Substitutions in an antibody Fv modelled against a clostridial FeoA family protein

The target was a FeoA family protein from an unclassified Clostridium.

Target sequence: MIPITFMEEGKRVKIKDIKIDDKFSKRINEMGISKGSLVEIIKNDGDYMILGVSGSRFAISKMMAQKILSE

Starting Fv, numbered sequentially along each chain: VH: EVQLVESGGSVVQPGRALRLSCAASGITLSSYRMYWVRQAPGKGLEWLGVIRTRSGTTYYADSVKGRFTISRDNSKNTLYLQMNSLRIEDTAVYYCAKDIIDTSGDVEDEDVWGQGTTVTVSS VL: QSVLTQPRSVSGSPGQSVTISCTGTSSDIEDYYLLSWYQQHPGKAPKFMIYDVSKRASGVPDRFSGSKSGNTASLIISGLQAEDEADYYCSSFLDPDTLVFGGGTQLTVL

Co-folded model of the target and the binder:
Amino acid sequence: MIPITFMEEGKRVKIKDIKIDDKFSKRINEMGISKGSLVEIIKNDGDYMILGVSGSRFAISKMMAQKILSE
Amino acid sequence: EVQLVESGGSVVQPGRALRLSCAASGITLSSYRMYWVRQAPGKGLEWLGVIRTRSGTTYYADSVKGRFTISRDNSKNTLYLQMNSLRIEDTAVYYCAKDIIDTSGDVEDEDVWGQGTTVTVSS
Amino acid sequence: QSVLTQPRSVSGSPGQSVTISCTGTSSDIEDYYLLSWYQQHPGKAPKFMIYDVSKRASGVPDRFSGSKSGNTASLIISGLQAEDEADYYCSSFLDPDTLVFGGGTQLTVL
């Protein structure tokens, strides 16, 4: 498993895990992101990312995105 | 046949500036994140920073942040390290290297390093 | 402070095996990605040996192997040869924009 921060723009990734006991878990779940979710990498500039989730787009910091793991 | 060749190393006094070059052949710089790494005499490898491929955004180790700047000229396929306010502890062999992660996010089974260029900071 | 800790030196005799450790100082090993090993002979640039914990780089003999257990990665060199005498560095990404090296291990073949 590797953080989604390593993924190129345009990739669709299946979320395998979100780091447990992280204060960001609640915020991530509110975006509709959980284990098994399909997420599109819309923008990856290094300092932040834009993710596509179920037709919506969310901005997320590199720090928060480091907690979201895929294969 | 991929090659990275560093140049510009010299002997300079503390407080001076120096620019290093890394000429690439056999690869296109815009396809890879590029690193600078240094090694002081008798010491280990120290990563200094990276330039991203597409955005050209740069990140630096704390030891050089604010004094060193990484840039590139894609038309010359050349990477640069601008070193300002040089200190005696900046004395090292300086290497450029390509990242093992390509623009697809895939990990390559081969890396490329230059042979290094030597910077000596002394009075 | 160093994020990756290696022993300063190890030694072995020709034909034996040695193990070089690389331990993360963070309690969360999941913060270390694409862990790799480099060999460096005196006066030469580092050479890529092992990547992503256990995968051999192109042209690396199979007597070099890598593993991970808990917070510690290991480079194992079996059938030691004189040319294996070198410095060895582990490295890891903390994120795509941050690479760190271990302090290095000097291998002596006696």

All structures and effects described here were predicted by computation and assessed at the interface, not measured.

In comparison to the starting design, the mutant carrying R to N at VH position 52 showed a large loss of predicted affinity. The arginine, in CDR-H2, had only grazed target N44, D45 and G46. The mutant could not be placed on the target with confidence, so its contacts offered no explanation.

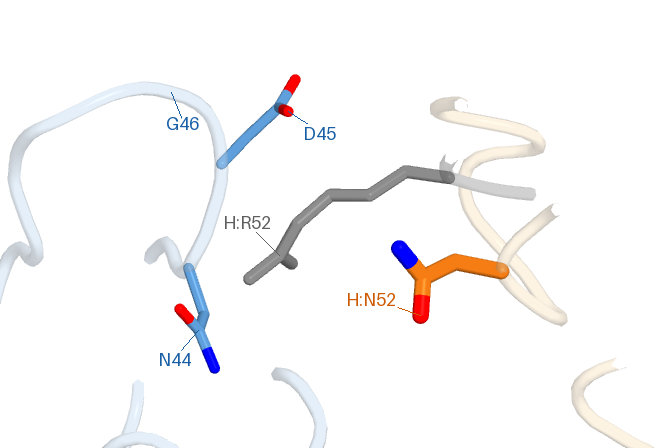
R to N at VH position 52 beside target N44, D45 and G46, with the old side chain in gray, the new in orange and target residues in blue. Dashes in these pictures mark polar contacts in a single prediction; the discussion ignores those that don't recur across predictions.

Once S to Y at VH position 55 was made, the binder was predicted to grip more tightly than the starting design. The serine, also in CDR-H2, had hardly reached target D45. The tyrosine hydrogen-bonded to target E9 and packed against K43 and D45, while VH R52 gained packing on D45. A long aromatic side chain with a hydroxyl tip apparently bridged a gap that serine could not. This mutant became the best design so far.

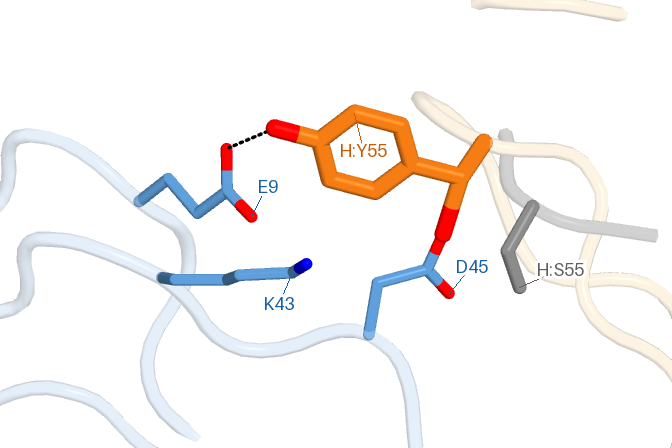
S to Y at VH position 55, with target E9, K43 and D45.

Together, D to L at VH position 99 and E to R at VH position 110 yielded a binder expected to grip more firmly than the best design so far. Neither CDR-H3 position made steady contact with the target before or after, and the only contact gained was between VL Y33 and target I2. Removing two acidic groups may have altered the loop's shape or electrostatics, but neither substitution could be credited alone. Both were carried forward.

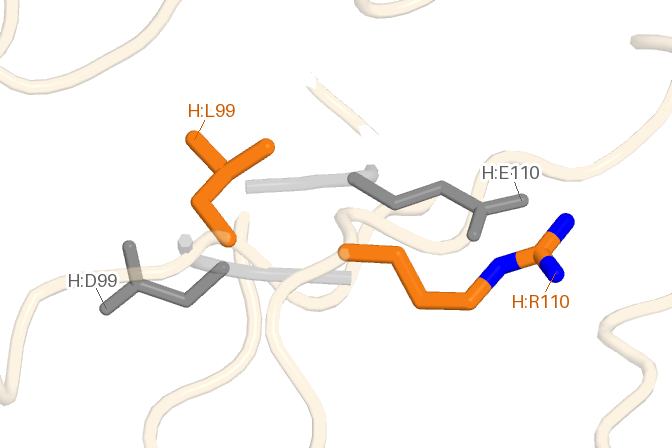
D to L at VH position 99 and E to R at VH position 110, with no target residue close enough to be drawn.

Relative to the best design so far, the mutant carrying D to N at VL position 31 showed essentially no change in predicted affinity. In that design the CDR-L1 aspartate only brushed target K19, whereas the asparagine hydrogen-bonded to it. A negative charge seemed dispensable here, and the aspartate was retained.

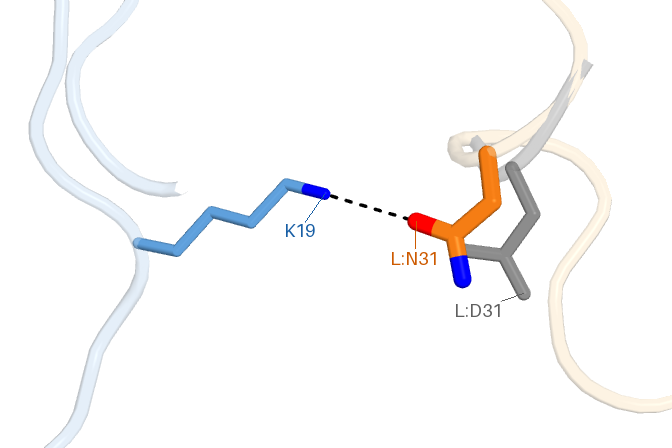
D to N at VL position 31, with target K19.

With T to Y at VH position 57 and L to N at VL position 94, the modelled grip became far looser. VH T57 had hydrogen-bonded to the backbone of target D45, whereas the tyrosine packed on D45 and G46. VL position 94 kept its backbone hydrogen bond to target Q66. Although VH D102 gained a salt bridge to target K11, VH Y55 lost its contacts with target E9 and K43, and VH Y59 its bond to the target D47 backbone. The bulky ring may have displaced its CDR-H2 neighbours, but its effect was not isolated. Neither substitution was kept.

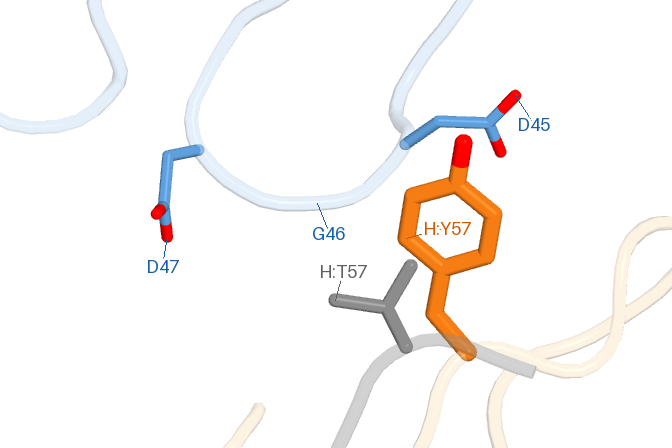
T to Y at VH position 57, with target D45, G46 and D47.

Combining T to S at VH position 57 with P to M at VL position 96 yielded a binder predicted to hold the target much less firmly. The threonine had bonded to the target D45 backbone, and the CDR-L3 proline had packed against target T5 and F6. No reliable binding mode emerged. Losing proline's rigid ring could have loosened its loop, but either substitution might have been responsible, and both were dropped.

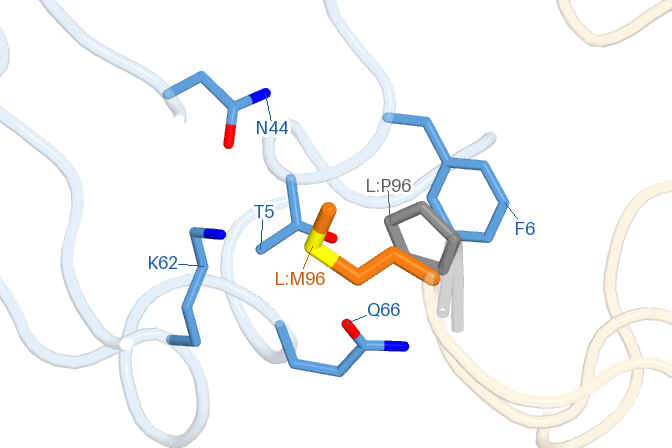
P to M at VL position 96, with target T5, F6, N44, K62 and Q66.

Compared with the best design so far, the mutant carrying R to F at VH position 52 had about the same computed affinity. The arginine by now hydrogen-bonded to target N44, including its backbone, and packed on D45. Phenylalanine kept only the packing. VH T57 gained contact with target G46, while VH R33 lost a salt bridge to target E8 and VH Y59 its bonds to target D47. These polar contacts were apparently dispensable or compensated, and the substitution was not adopted.

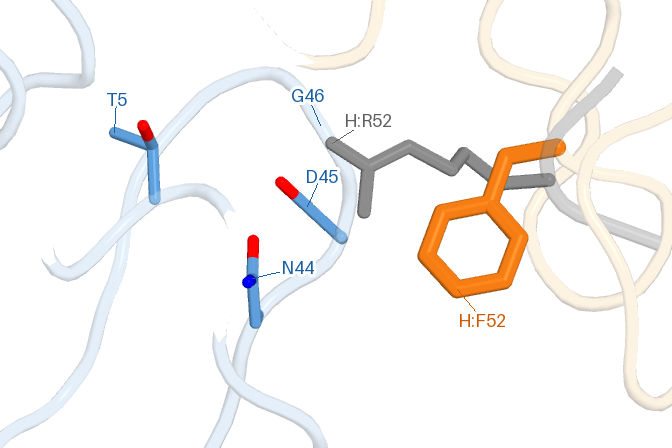
R to F at VH position 52, with target T5, N44, D45 and G46.

After D to L at VH position 106, the binder was expected to grip about as tightly as before. Neither side chain at this CDR-H3 position engaged the target steadily, which probably explained the tolerance. The aspartate stayed.

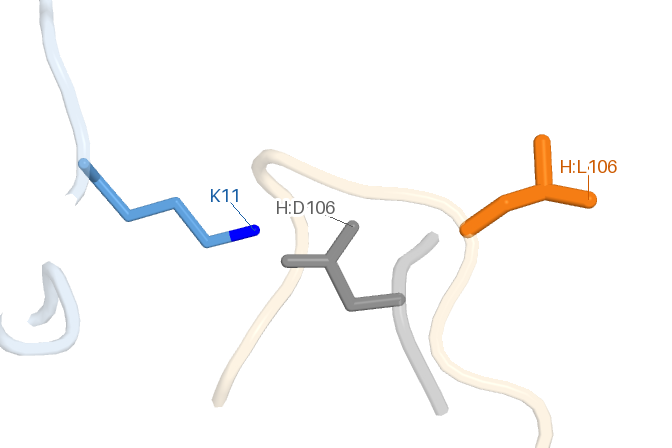
D to L at VH position 106, with target K11.

L to P at VL position 34 yielded a far weaker predicted grip. The CDR-L1 leucine had packed against target I2 and F6, but proline reached only F6. Hydrogen bonds from VH Y59 to the target D47 backbone and from VL L94 to target Q66 also disappeared. Proline probably covered this hydrophobic patch less well and may have distorted the loop, and it was not kept.

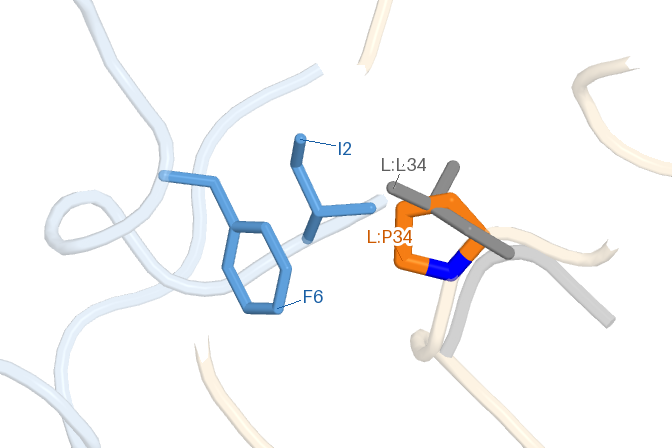
L to P at VL position 34, with target I2 and F6.

Against the best design so far, the mutant carrying Y to R at VL position 33 showed a steep fall in predicted affinity. The tyrosine had packed on target I2, P3 and F6 and hydrogen-bonded to K19. Arginine retained P3 and F6 and bonded to the target M1 backbone, but lost I2 and K19. A positive, flexible side chain seemed ill suited to a nonpolar patch bordered by lysine, so the tyrosine remained.

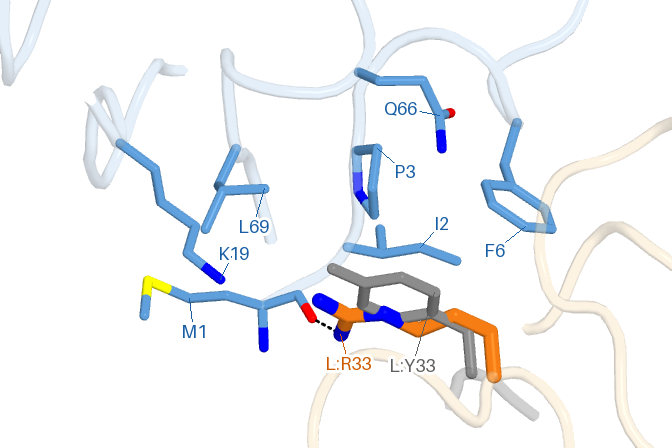
Y to R at VL position 33, with target residues including M1, I2, P3, F6 and K19.

Once D to N at VL position 97 was made, the modelled complex was held far more loosely. The CDR-L3 aspartate had packed against target K62 and formed a salt bridge with it, whereas asparagine made no lasting contact. VH R54 also lost its salt bridge to target E9, and VH Y55 its packing on target K43 and D45. Since the two side chains are similar in size, the charge itself probably anchored the binder. The aspartate was retained.

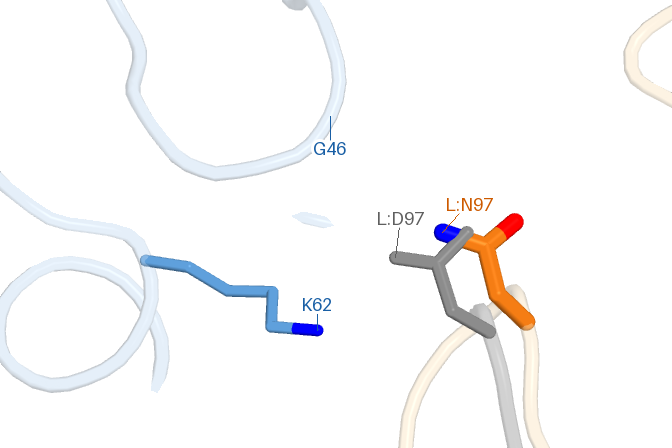
D to N at VL position 97, with target G46 and K62.

D to F at VH position 102 together with D to Y at VL position 95 yielded a binder predicted to grip much less firmly. VH D102 had scarcely touched target K11, and the phenylalanine packed on target I2. The tyrosine packed on target K62 and Q66 but gave up the aspartate's salt bridge to K62, and VH R33 lost its own to target E8. New packing apparently did not repay the lost charge pairs, although the two effects could not be separated. Neither substitution was carried forward.

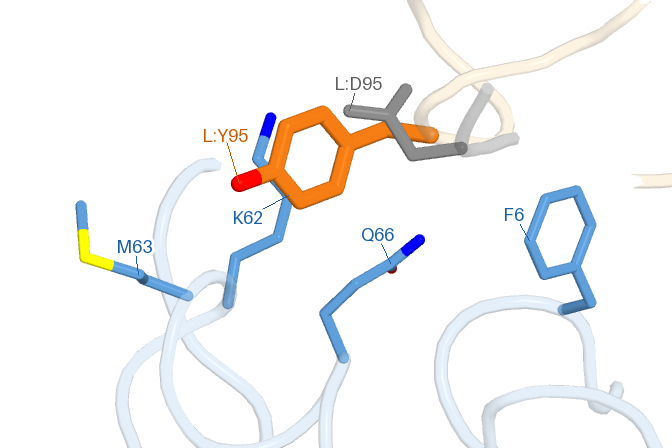
D to Y at VL position 95, with target F6, K62, M63 and Q66.

In comparison to the best design so far, the mutant carrying D to T at VL position 95 showed a loss of predicted affinity. Threonine packed on target Q66 but lost both the packing and the salt bridge with K62. This single substitution supported the inference that the lysine favored a second acidic partner, and the aspartate stayed.

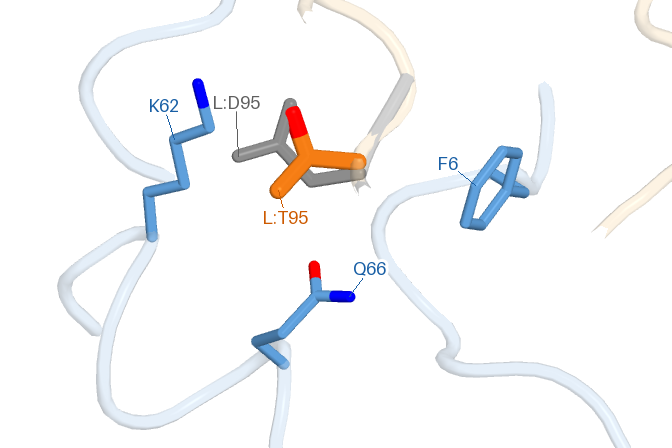
D to T at VL position 95, with target F6, K62 and Q66.

When R to N at VH position 52 was made on the best design so far, the binder was predicted to grip more tightly. Arginine had bonded to target N44 and packed on D45, while the shorter asparagine hydrogen-bonded to the backbones of both. VH Y55 gained packing on target N44, VH T57 a hydrogen bond to target D45 and VH D102 a salt bridge to target K11, although VH R33 lost its bridge to target E8. The compact amide may have let CDR-H2 settle closer. Because the same substitution had fared badly in the starting design, its benefit seemed to depend on one or more of the intervening changes. It was carried forward.

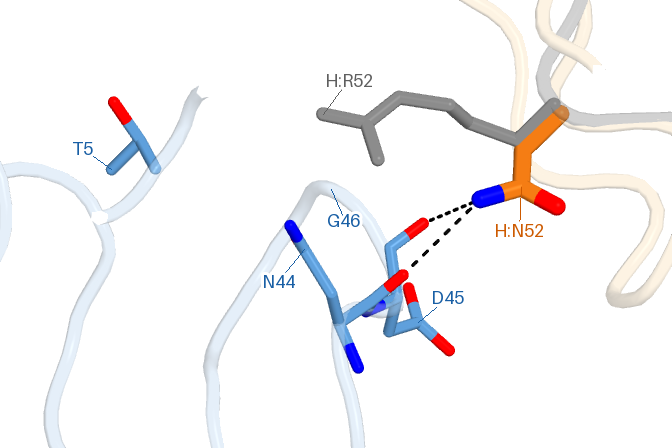
R to N at VH position 52, with target T5, N44, D45 and G46.

Y to S at VH position 55 yielded a binder expected to grip less firmly than the best design so far. Tyrosine had bonded to target E9 and packed on E9, K43, N44 and D45. Serine reached only D45, through packing and a backbone hydrogen bond. VH N52 exchanged its bonds to the target backbone for packing on D45, and VH T57 lost its bond to that residue. The tyrosine therefore appeared to support its neighbours as well, and it was retained.

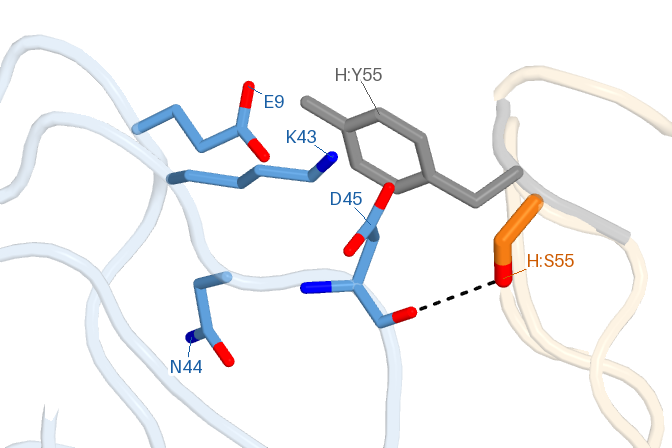
Y to S at VH position 55, with target E9, K43, N44 and D45.

The best design overall carried four VH substitutions: R to N at position 52, S to Y at 55, D to L at 99 and E to R at 110. Its interface was modelled with confidence, and its predicted binding was far better than that of the starting design.

Final sequence: VH: EVQLVESGGSVVQPGRALRLSCAASGITLSSYRMYWVRQAPGKGLEWLGVINTRYGTTYYADSVKGRFTISRDNSKNTLYLQMNSLRIEDTAVYYCAKLIIDTSGDVEDRDVWGQGTTVTVSS VL: QSVLTQPRSVSGSPGQSVTISCTGTSSDIEDYYLLSWYQQHPGKAPKFMIYDVSKRASGVPDRFSGSKSGNTASLIISGLQAEDEADYYCSSFLDPDTLVFGGGTQLTVL

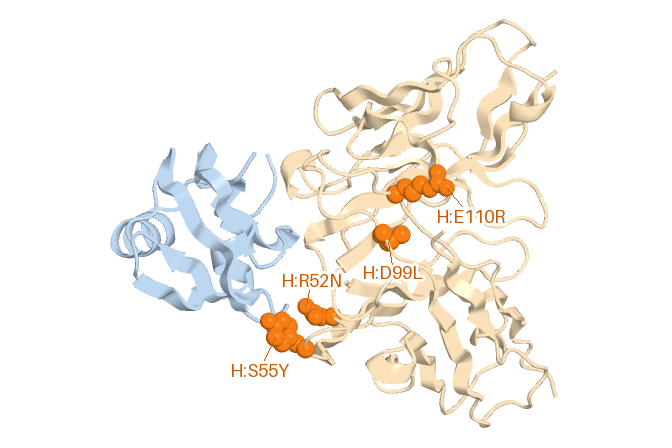
The whole final complex, with the target in pale blue, the binder in pale orange and side chains that differ from the start as orange spheres.

The predictions favored a binder that engaged three regions of this target. The nonpolar patch of target I2, P3 and F6 suited aromatic and aliphatic side chains, particularly VL Y33 and L34, flanked by VL F93 and P96. Target K62 favored acidic residues at both VL positions 95 and 97. Target E9 and the stretch from K43 to D47 favored tyrosine at VH position 55 and, in the improved background, asparagine at VH position 52. VH R54, T57 and Y59 added polar contacts there, although none was tested alone. Outside these regions, the paired VH L99 and R110 helped without steady target contact, while VL position 31 and VH position 106 each tolerated loss of charge. The predictions argued against arginine at VL position 33, proline at VL position 34, neutralizing either partner of target K62, and shrinking VH Y55 to serine.